Side Chains at a BetI Interface

Picture an isoleucine on a helical surface crowded with arginines. It belongs to our target, the HTH-type transcriptional regulator BetI from Alphaproteobacteria. Every structure and effect on binding we discuss is computed, not measured.

Here is the target: MALTKISDIRRRELRRAAVEVMKREGAAGTTLEKVAQEAGASKGIVLHYFRNKQELFEEAMREANAGLRDDVVRRLKKARSPIERIWAIVEANLGEDVFKPPHGHAWLSLCAEAPREPQLARLQSIFHARMHSNLMSGFRSLVPHSQAERLSLSMSALIDGLWVRLGIGDRTMTSSTATSLARDLLTNALPTIAIPDVTKCEQ

And here is our starting minibinder, of 73 residues: MTKEDMYFNDVEEEIPDNFPKLEPKEVVQIEEYALDIFGKDVSKEEAKKKLREIANLSEKELNALYEIFEEFR

The predicted pose of the binder on its target:
Amino acid sequence: MALTKISDIRRRELRRAAVEVMKREGAAGTTLEKVAQEAGASKGIVLHYFRNKQELFEEAMREANAGLRDDVVRRLKKARSPIERIWAIVEANLGEDVFKPPHGHAWLSLCAEAPREPQLARLQSIFHARMHSNLMSGFRSLVPHSQAERLSLSMSALIDGLWVRLGIGDRTMTSSTATSLARDLLTNALPTIAIPDVTKCEQ
Amino acid sequence: MTKEDMYFNDVEEEIPDNFPKLEPKEVVQIEEYALDIFGKDVSKEEAKKKLREIANLSEKELNALYEIFEEFR
Repeated sequence: MALTKISDIRRRELRRAAVEVMKREGAAGTTLEKVAQEAGASKGIVLHYFRNKQELFEEAMREANAGLRDDVVRRLKKARSPIERIWAIVEANLGEDVFKPPHGHAWLSLCAEAPREPQLARLQSIFHARMHSNLMSGFRSLVPHSQAERLSLSMSALIDGLWVRLGIGDRTMTSSTATSLARDLLTNALPTIAIPDVTKCEQ
Repeated sequence: MTKEDMYFNDVEEEIPDNFPKLEPKEVVQIEEYALDIFGKDVSKEEAKKKLREIANLSEKELNALYEIFEEFR
């Protein structure tokens, strides 16, 4: 019933506008008025969908999670082996299209809000659970279960740390550098397995 | 955006808001199951059996969850 209704389409458009504002202004600088301007909508229309700034943060996190999930799904459909599945997840998180300073700024800004906002904390926990499940789907086919759990946590934590560096403005933290560090983790943990070529996915 | 992308996005939005008692990993397992059966002929009974394996839900909650799957399938 709600899948193709005009109100659902409009809500998704405003959600995307909120993400764009947050990329430029951060969480602190995001307002309902700026989102209205970004979306080409009246403030009244925005207020119909979002009563306050906290609801905008929730929707921005939903949009980011959905975008990443969609990209992971597309990449996993092409993966032919467990290591290709792991690498698909790495590329979705660290690829040049997504691993950019404005995205890091927005992400870090939302992470800072999450501990005090139960719904943001829940969305963040779902994001981490999804990442863990995706990584486990590859690692558990390559190593014993306990080792797969530790590698999945290690890779997830590395990706988070790289995003922190991106979000705080570390100019040396490029997609290429981040991807190389993730490759090093895999190479050290899985020395007999060939890791897919990074340059093929970046082009 | 693909048809699968629209389906999965809409399921993700509905599950967290309508079932706040689900643990994050249960949400993810349900999402993965929804993606796995997208476009397949899976009976209501088969789907509800799988959902019972993932989460401890009442019969009423299972019916509501199944309707979300069918609405967006």

Each candidate is made from, and compared with, the best binder so far, which we call the parent sequence. Substitutions are always in the binder.

Candidate 1. We begin with L to W at position 22, a loop residue with a backbone hydrogen bond to target R122. In silico, affinity falls far below that of the parent sequence. No reliable pose emerges; perhaps the bulky ring distorts the loop.

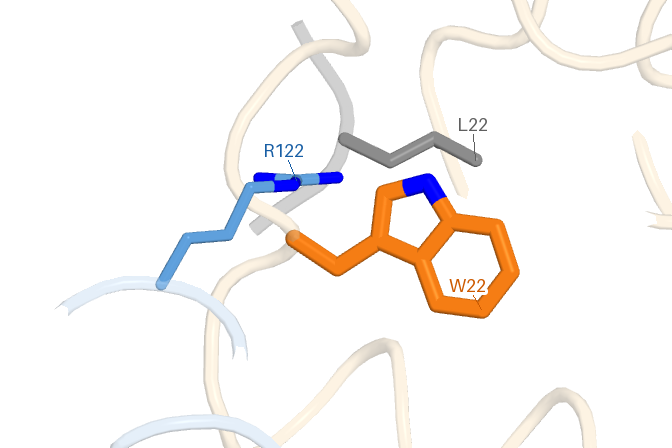
L to W at position 22, overlaid on the parent's pose, with the old side chain gray, the new one orange and target R122 blue. Only one of the repeated predictions is pictured each time, with dashes for its possible hydrogen bonds; the discussion ignores those that don't recur across predictions.

Candidate 2. Next comes E to N at position 32, in helix 2, where glutamate hydrogen-bonds to target S133. Predicted affinity after this substitution: reduced. The binder's placement is uncertain, but asparagine may be too short to reach the serine.

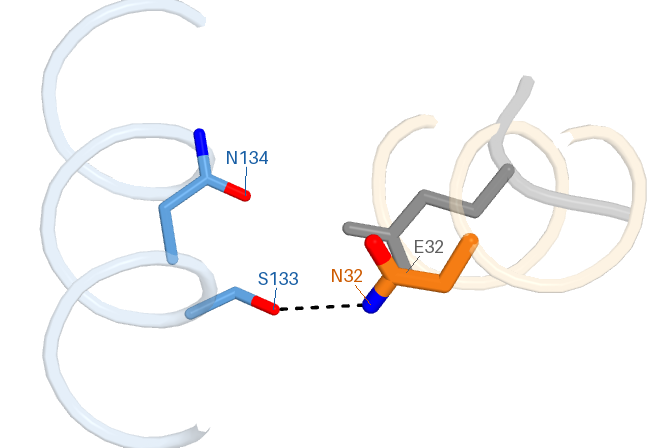
E to N at position 32, with target S133 and N134.

Candidate 3. In helix 1 we take E to L at position 13, whose glutamate forms a salt bridge with target R15. With leucine in place, binding is predicted to weaken. We have no dependable structure, though losing the charge that pairs with arginine is a plausible cause.

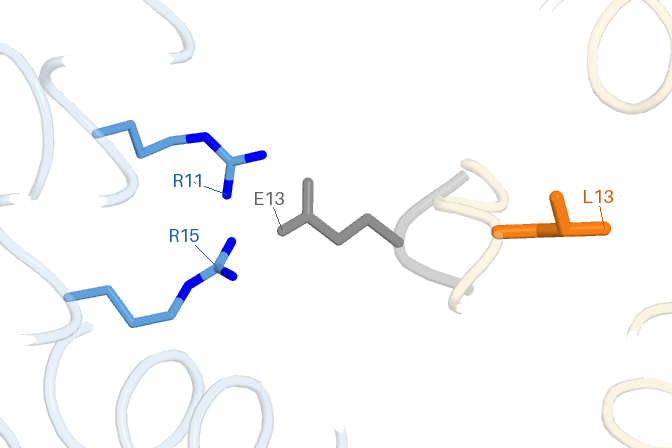
E to L at position 13, overlaid on the parent's pose, with target R11 and R15.

Candidate 4. Now consider V to Q at position 28, where helix 2 rests against target A129 and R130. Computed affinity declines sharply, and the complex is left unresolved. A longer, polar side chain probably fits poorly where compact valine sits.

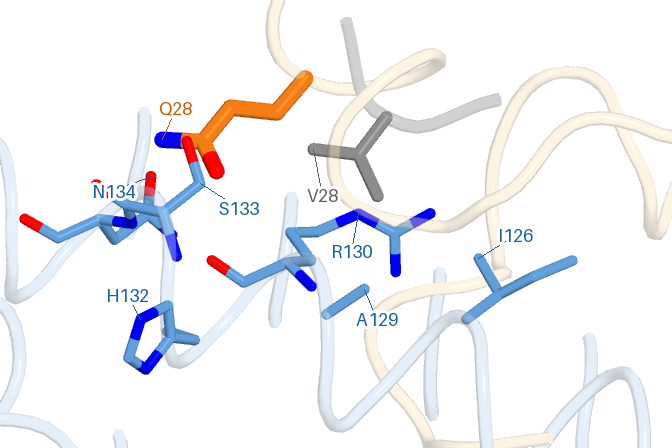
V to Q at position 28, overlaid on the parent's pose, near target A129, R130 and S133.

Candidate 5. Next door is V to L at position 27, which lies against target I126. The expected affinity? Lower. No pose can be trusted, but since leucine is also hydrophobic, size or shape is the likely issue.

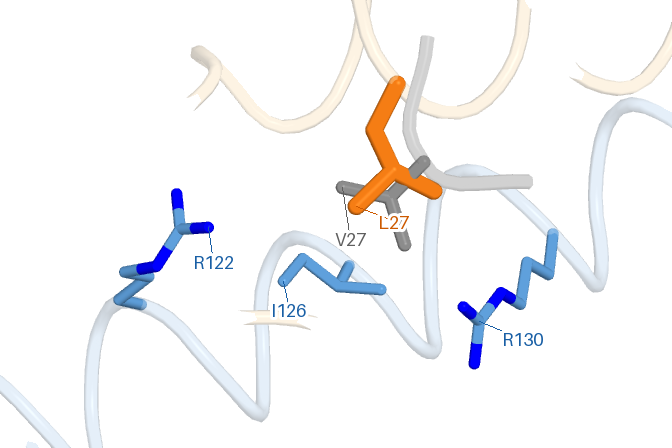
V to L at position 27, with target R122, I126 and R130.

Candidate 6. We pair E to D at position 12 with A to M at position 34. Binder E12, in helix 1, leans on target R69 and forms salt bridges with it and R130; binder A34, in helix 2, has no lasting target contact. With both applied, modelled binding is greatly reduced, and the pose is uncertain. Aspartate may fall short of the arginines, or methionine may crowd the fold; we cannot separate the effects.

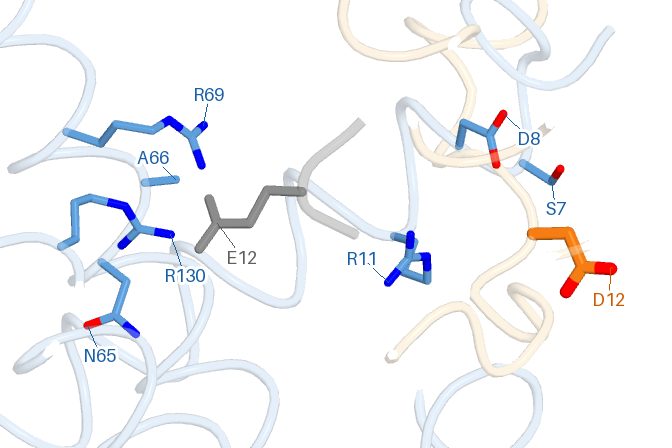
E to D at position 12, overlaid on the parent's pose, near target A66, R69 and R130.

Candidate 7. Take N to R at position 9, in helix 1, where asparagine hydrogen-bonds to target R69 and D70. In silico, affinity improves, and this becomes the parent sequence. The arginine makes a salt bridge with target D70, which may be what helps in this setting.

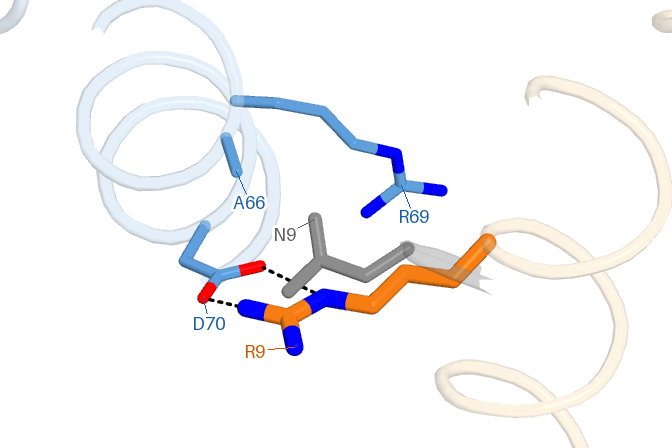
N to R at position 9, with target A66, R69 and D70.

Candidate 8. Early in helix 2 we have P to F at position 24, where proline nestles against target S125 and I126. Predicted affinity: much reduced. The new contacts are unclear, but there may be no room for an aromatic ring.

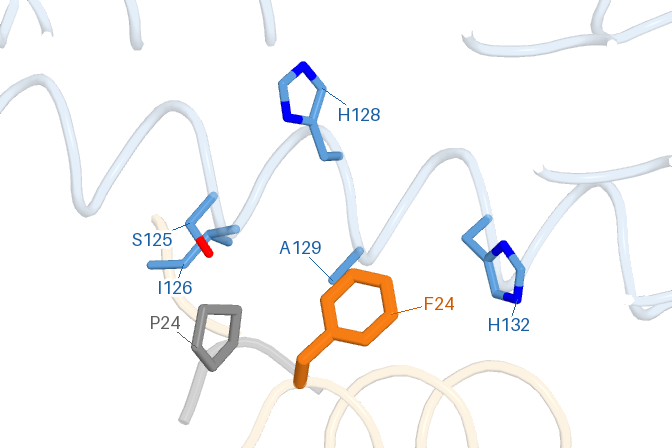
P to F at position 24, near target S125, I126 and A129.

Candidate 9. Two loop substitutions come together, T to Q at position 2 and P to Q at position 20. The threonine has no consistent target partner, while the proline's backbone hydrogen-bonds to target R122. With these applied, binding is expected to weaken. The binder shifts: its Q2 grazes target K77, and its Q20 makes no stable contact. Binder E4 settles against target K77, and binder D10 and E12 pair with target R62. Meanwhile, E12 loses its bridge to target R69 and its packing against R130, and binder P16 leaves target I126. Proline may have braced the loop, though neither substitution is tested alone.

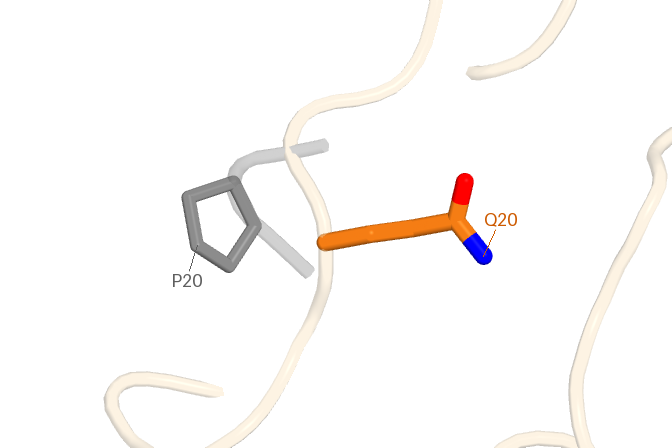
P to Q at position 20, with the old binder overlaid on the new pose and no target residue near enough to draw.

Candidate 10. Now we combine P to R at position 20 with V to K at position 28. The proline's backbone bonds to target R122, and the valine touches target A129 and R130. Computed affinity drops far below that of the parent sequence, with no convincing pose. Either new positive charge could be repelled by those arginines.

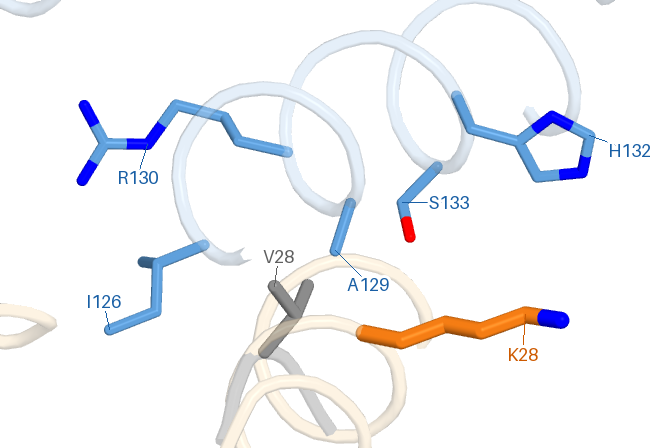
V to K at position 28, near target I126, A129 and R130.

Candidate 11. We return to the proline against target S125 and I126, with P to L at position 24. Modelled affinity: sharply reduced, with the placement unsettled. Since leucine fares like phenylalanine, proline's compactness or rigidity probably matters.

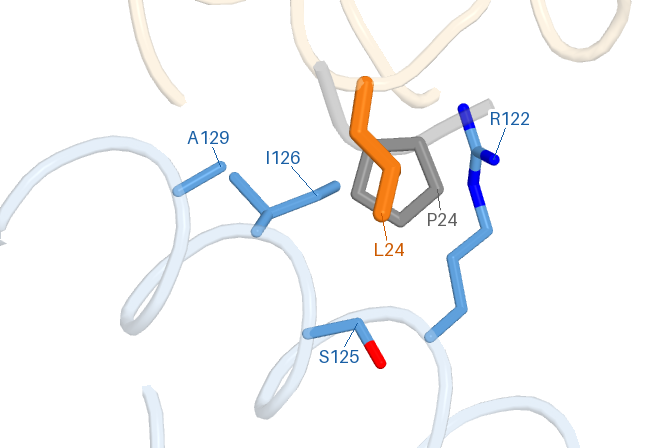
P to L at position 24, with target R122, S125, I126 and A129.

Candidate 12. Next is V to M at position 27, the valine against target I126. With methionine there, predicted binding is far weaker. We get no reliable geometry, but methionine and leucine both reach farther than valine, which suggests a tight space.

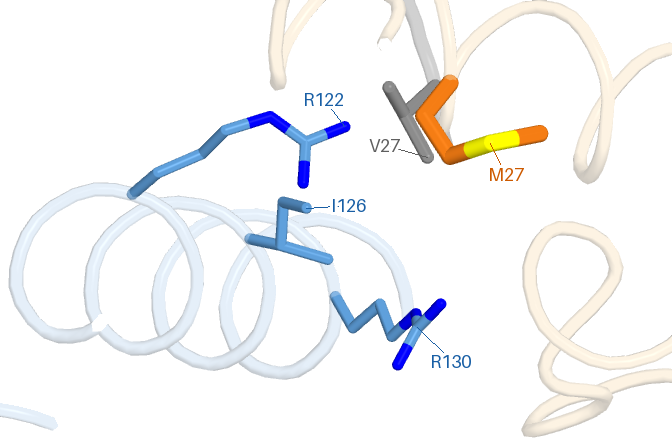
V to M at position 27, with target R122, I126 and R130.

Candidate 13. Consider P to L at position 16, late in helix 1. In the parent sequence, this proline touches target I126 and makes a backbone hydrogen bond to target R122. In silico, affinity improves greatly, and we carry the substitution forward. Leucine lies against target R62 and L123. Elsewhere, binder D5 gains a salt bridge with target R74 and presses against the like-charged target D70, while binder E12 stops packing against target R130. Leucine plausibly fills a nonpolar patch better, and removing proline may steady the helix.

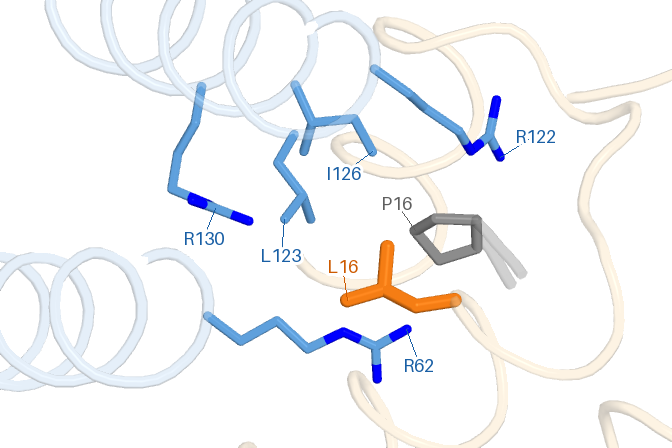
P to L at position 16, near target R62, R122, L123 and I126.

Candidate 14. In helix 2 we take E to F at position 31, which forms a salt bridge with target R130. Expected affinity: about unchanged, so the parent sequence stays. The ring rests on target R69, and that packing may offset the lost charge pair.

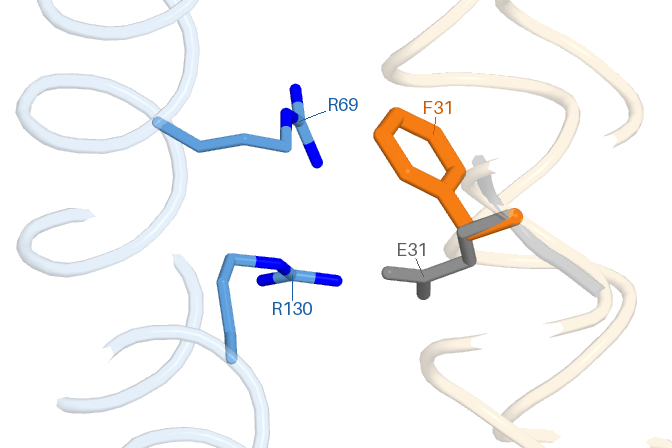
E to F at position 31, with target R69 and R130.

Candidate 15. On the same helix comes K to F at position 25, where lysine only brushes target A129. With this applied, modelled binding is roughly maintained, and we keep lysine. Phenylalanine makes the same glancing contact, suggesting a peripheral position.

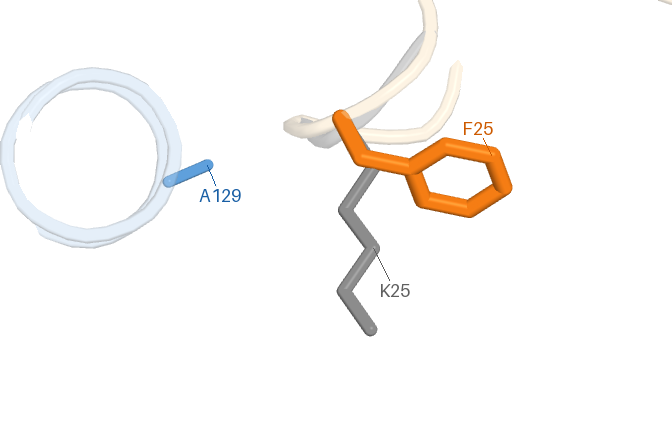
K to F at position 25, with target A129.

Candidate 16. Now take R to S at position 9. This arginine currently bridges to target E63 and D70 and touches A66, but lies near the positive target R69. Computed affinity is about on par with the parent sequence, which we retain. Serine hydrogen-bonds to R69, and that bond, with less repulsion, may balance the lost bridges.

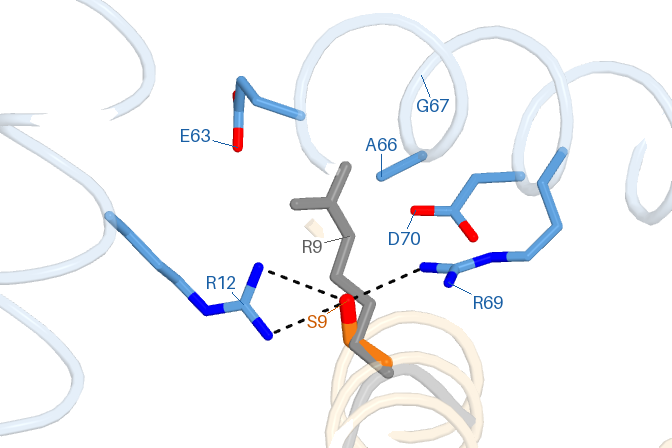
R to S at position 9, near target E63, A66, R69 and D70.

Candidate 17. In helix 1 we combine F to M at position 8 with E to D at position 13. The phenylalanine lies against target R69 and V73, and the glutamate pairs with target R15 and R62. Predicted affinity: improved, and both substitutions are kept. Methionine merely skims R69, while aspartate preserves the salt bridges. These contacts do not explain the gain, and we cannot credit either substitution alone.

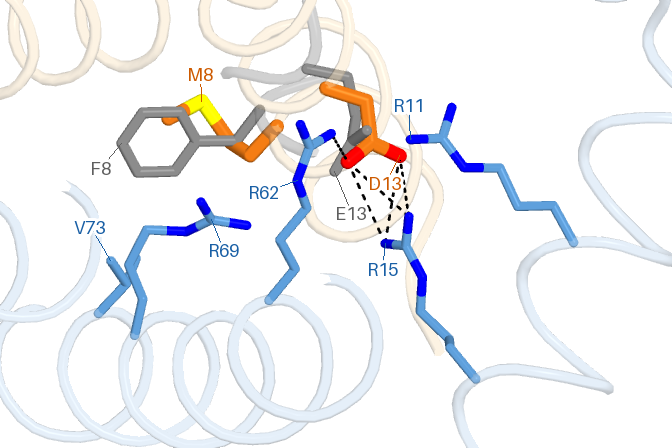
E to D at position 13 and F to M at position 8, with target R11, R15, R62, R69 and V73.

That candidate is our best overall, with a confidently modelled interface and far better predicted binding than the start. It carries M8, R9, D13 and L16.

Here is its sequence: MTKEDMYMRDVEDEILDNFPKLEPKEVVQIEEYALDIFGKDVSKEEAKKKLREIANLSEKELNALYEIFEEFR

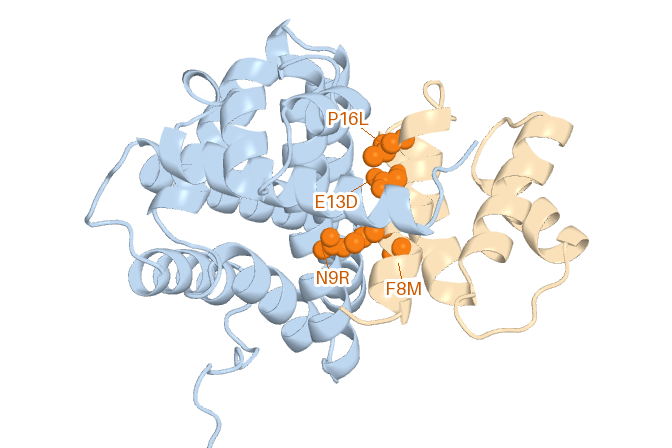
The final complex, with the target pale blue, the binder pale orange and side chains that differ from the start as orange spheres.

So what does BetI want? The predictions favor an acidic face on helix 1, where binder E4, D5, D10, E12, D13 and D17 meet the target's positive side chains. They favor leucine at position 16, against target R62 and L123. At position 9, arginine outranks asparagine, though serine does about as well once L16 is present.

In helix 2, they favor compact P24, V27 and V28 against the target surface around I126 and A129, with binder E32 reaching target S133. Positions 25 and 31 each tolerate phenylalanine. The loop between these helices offers its backbone to target R122, and seems best left with P20 and L22.

The predictions argue against larger side chains at positions 22, 24 and 27, long polar ones at 28, and giving up the acid at 13 or 32.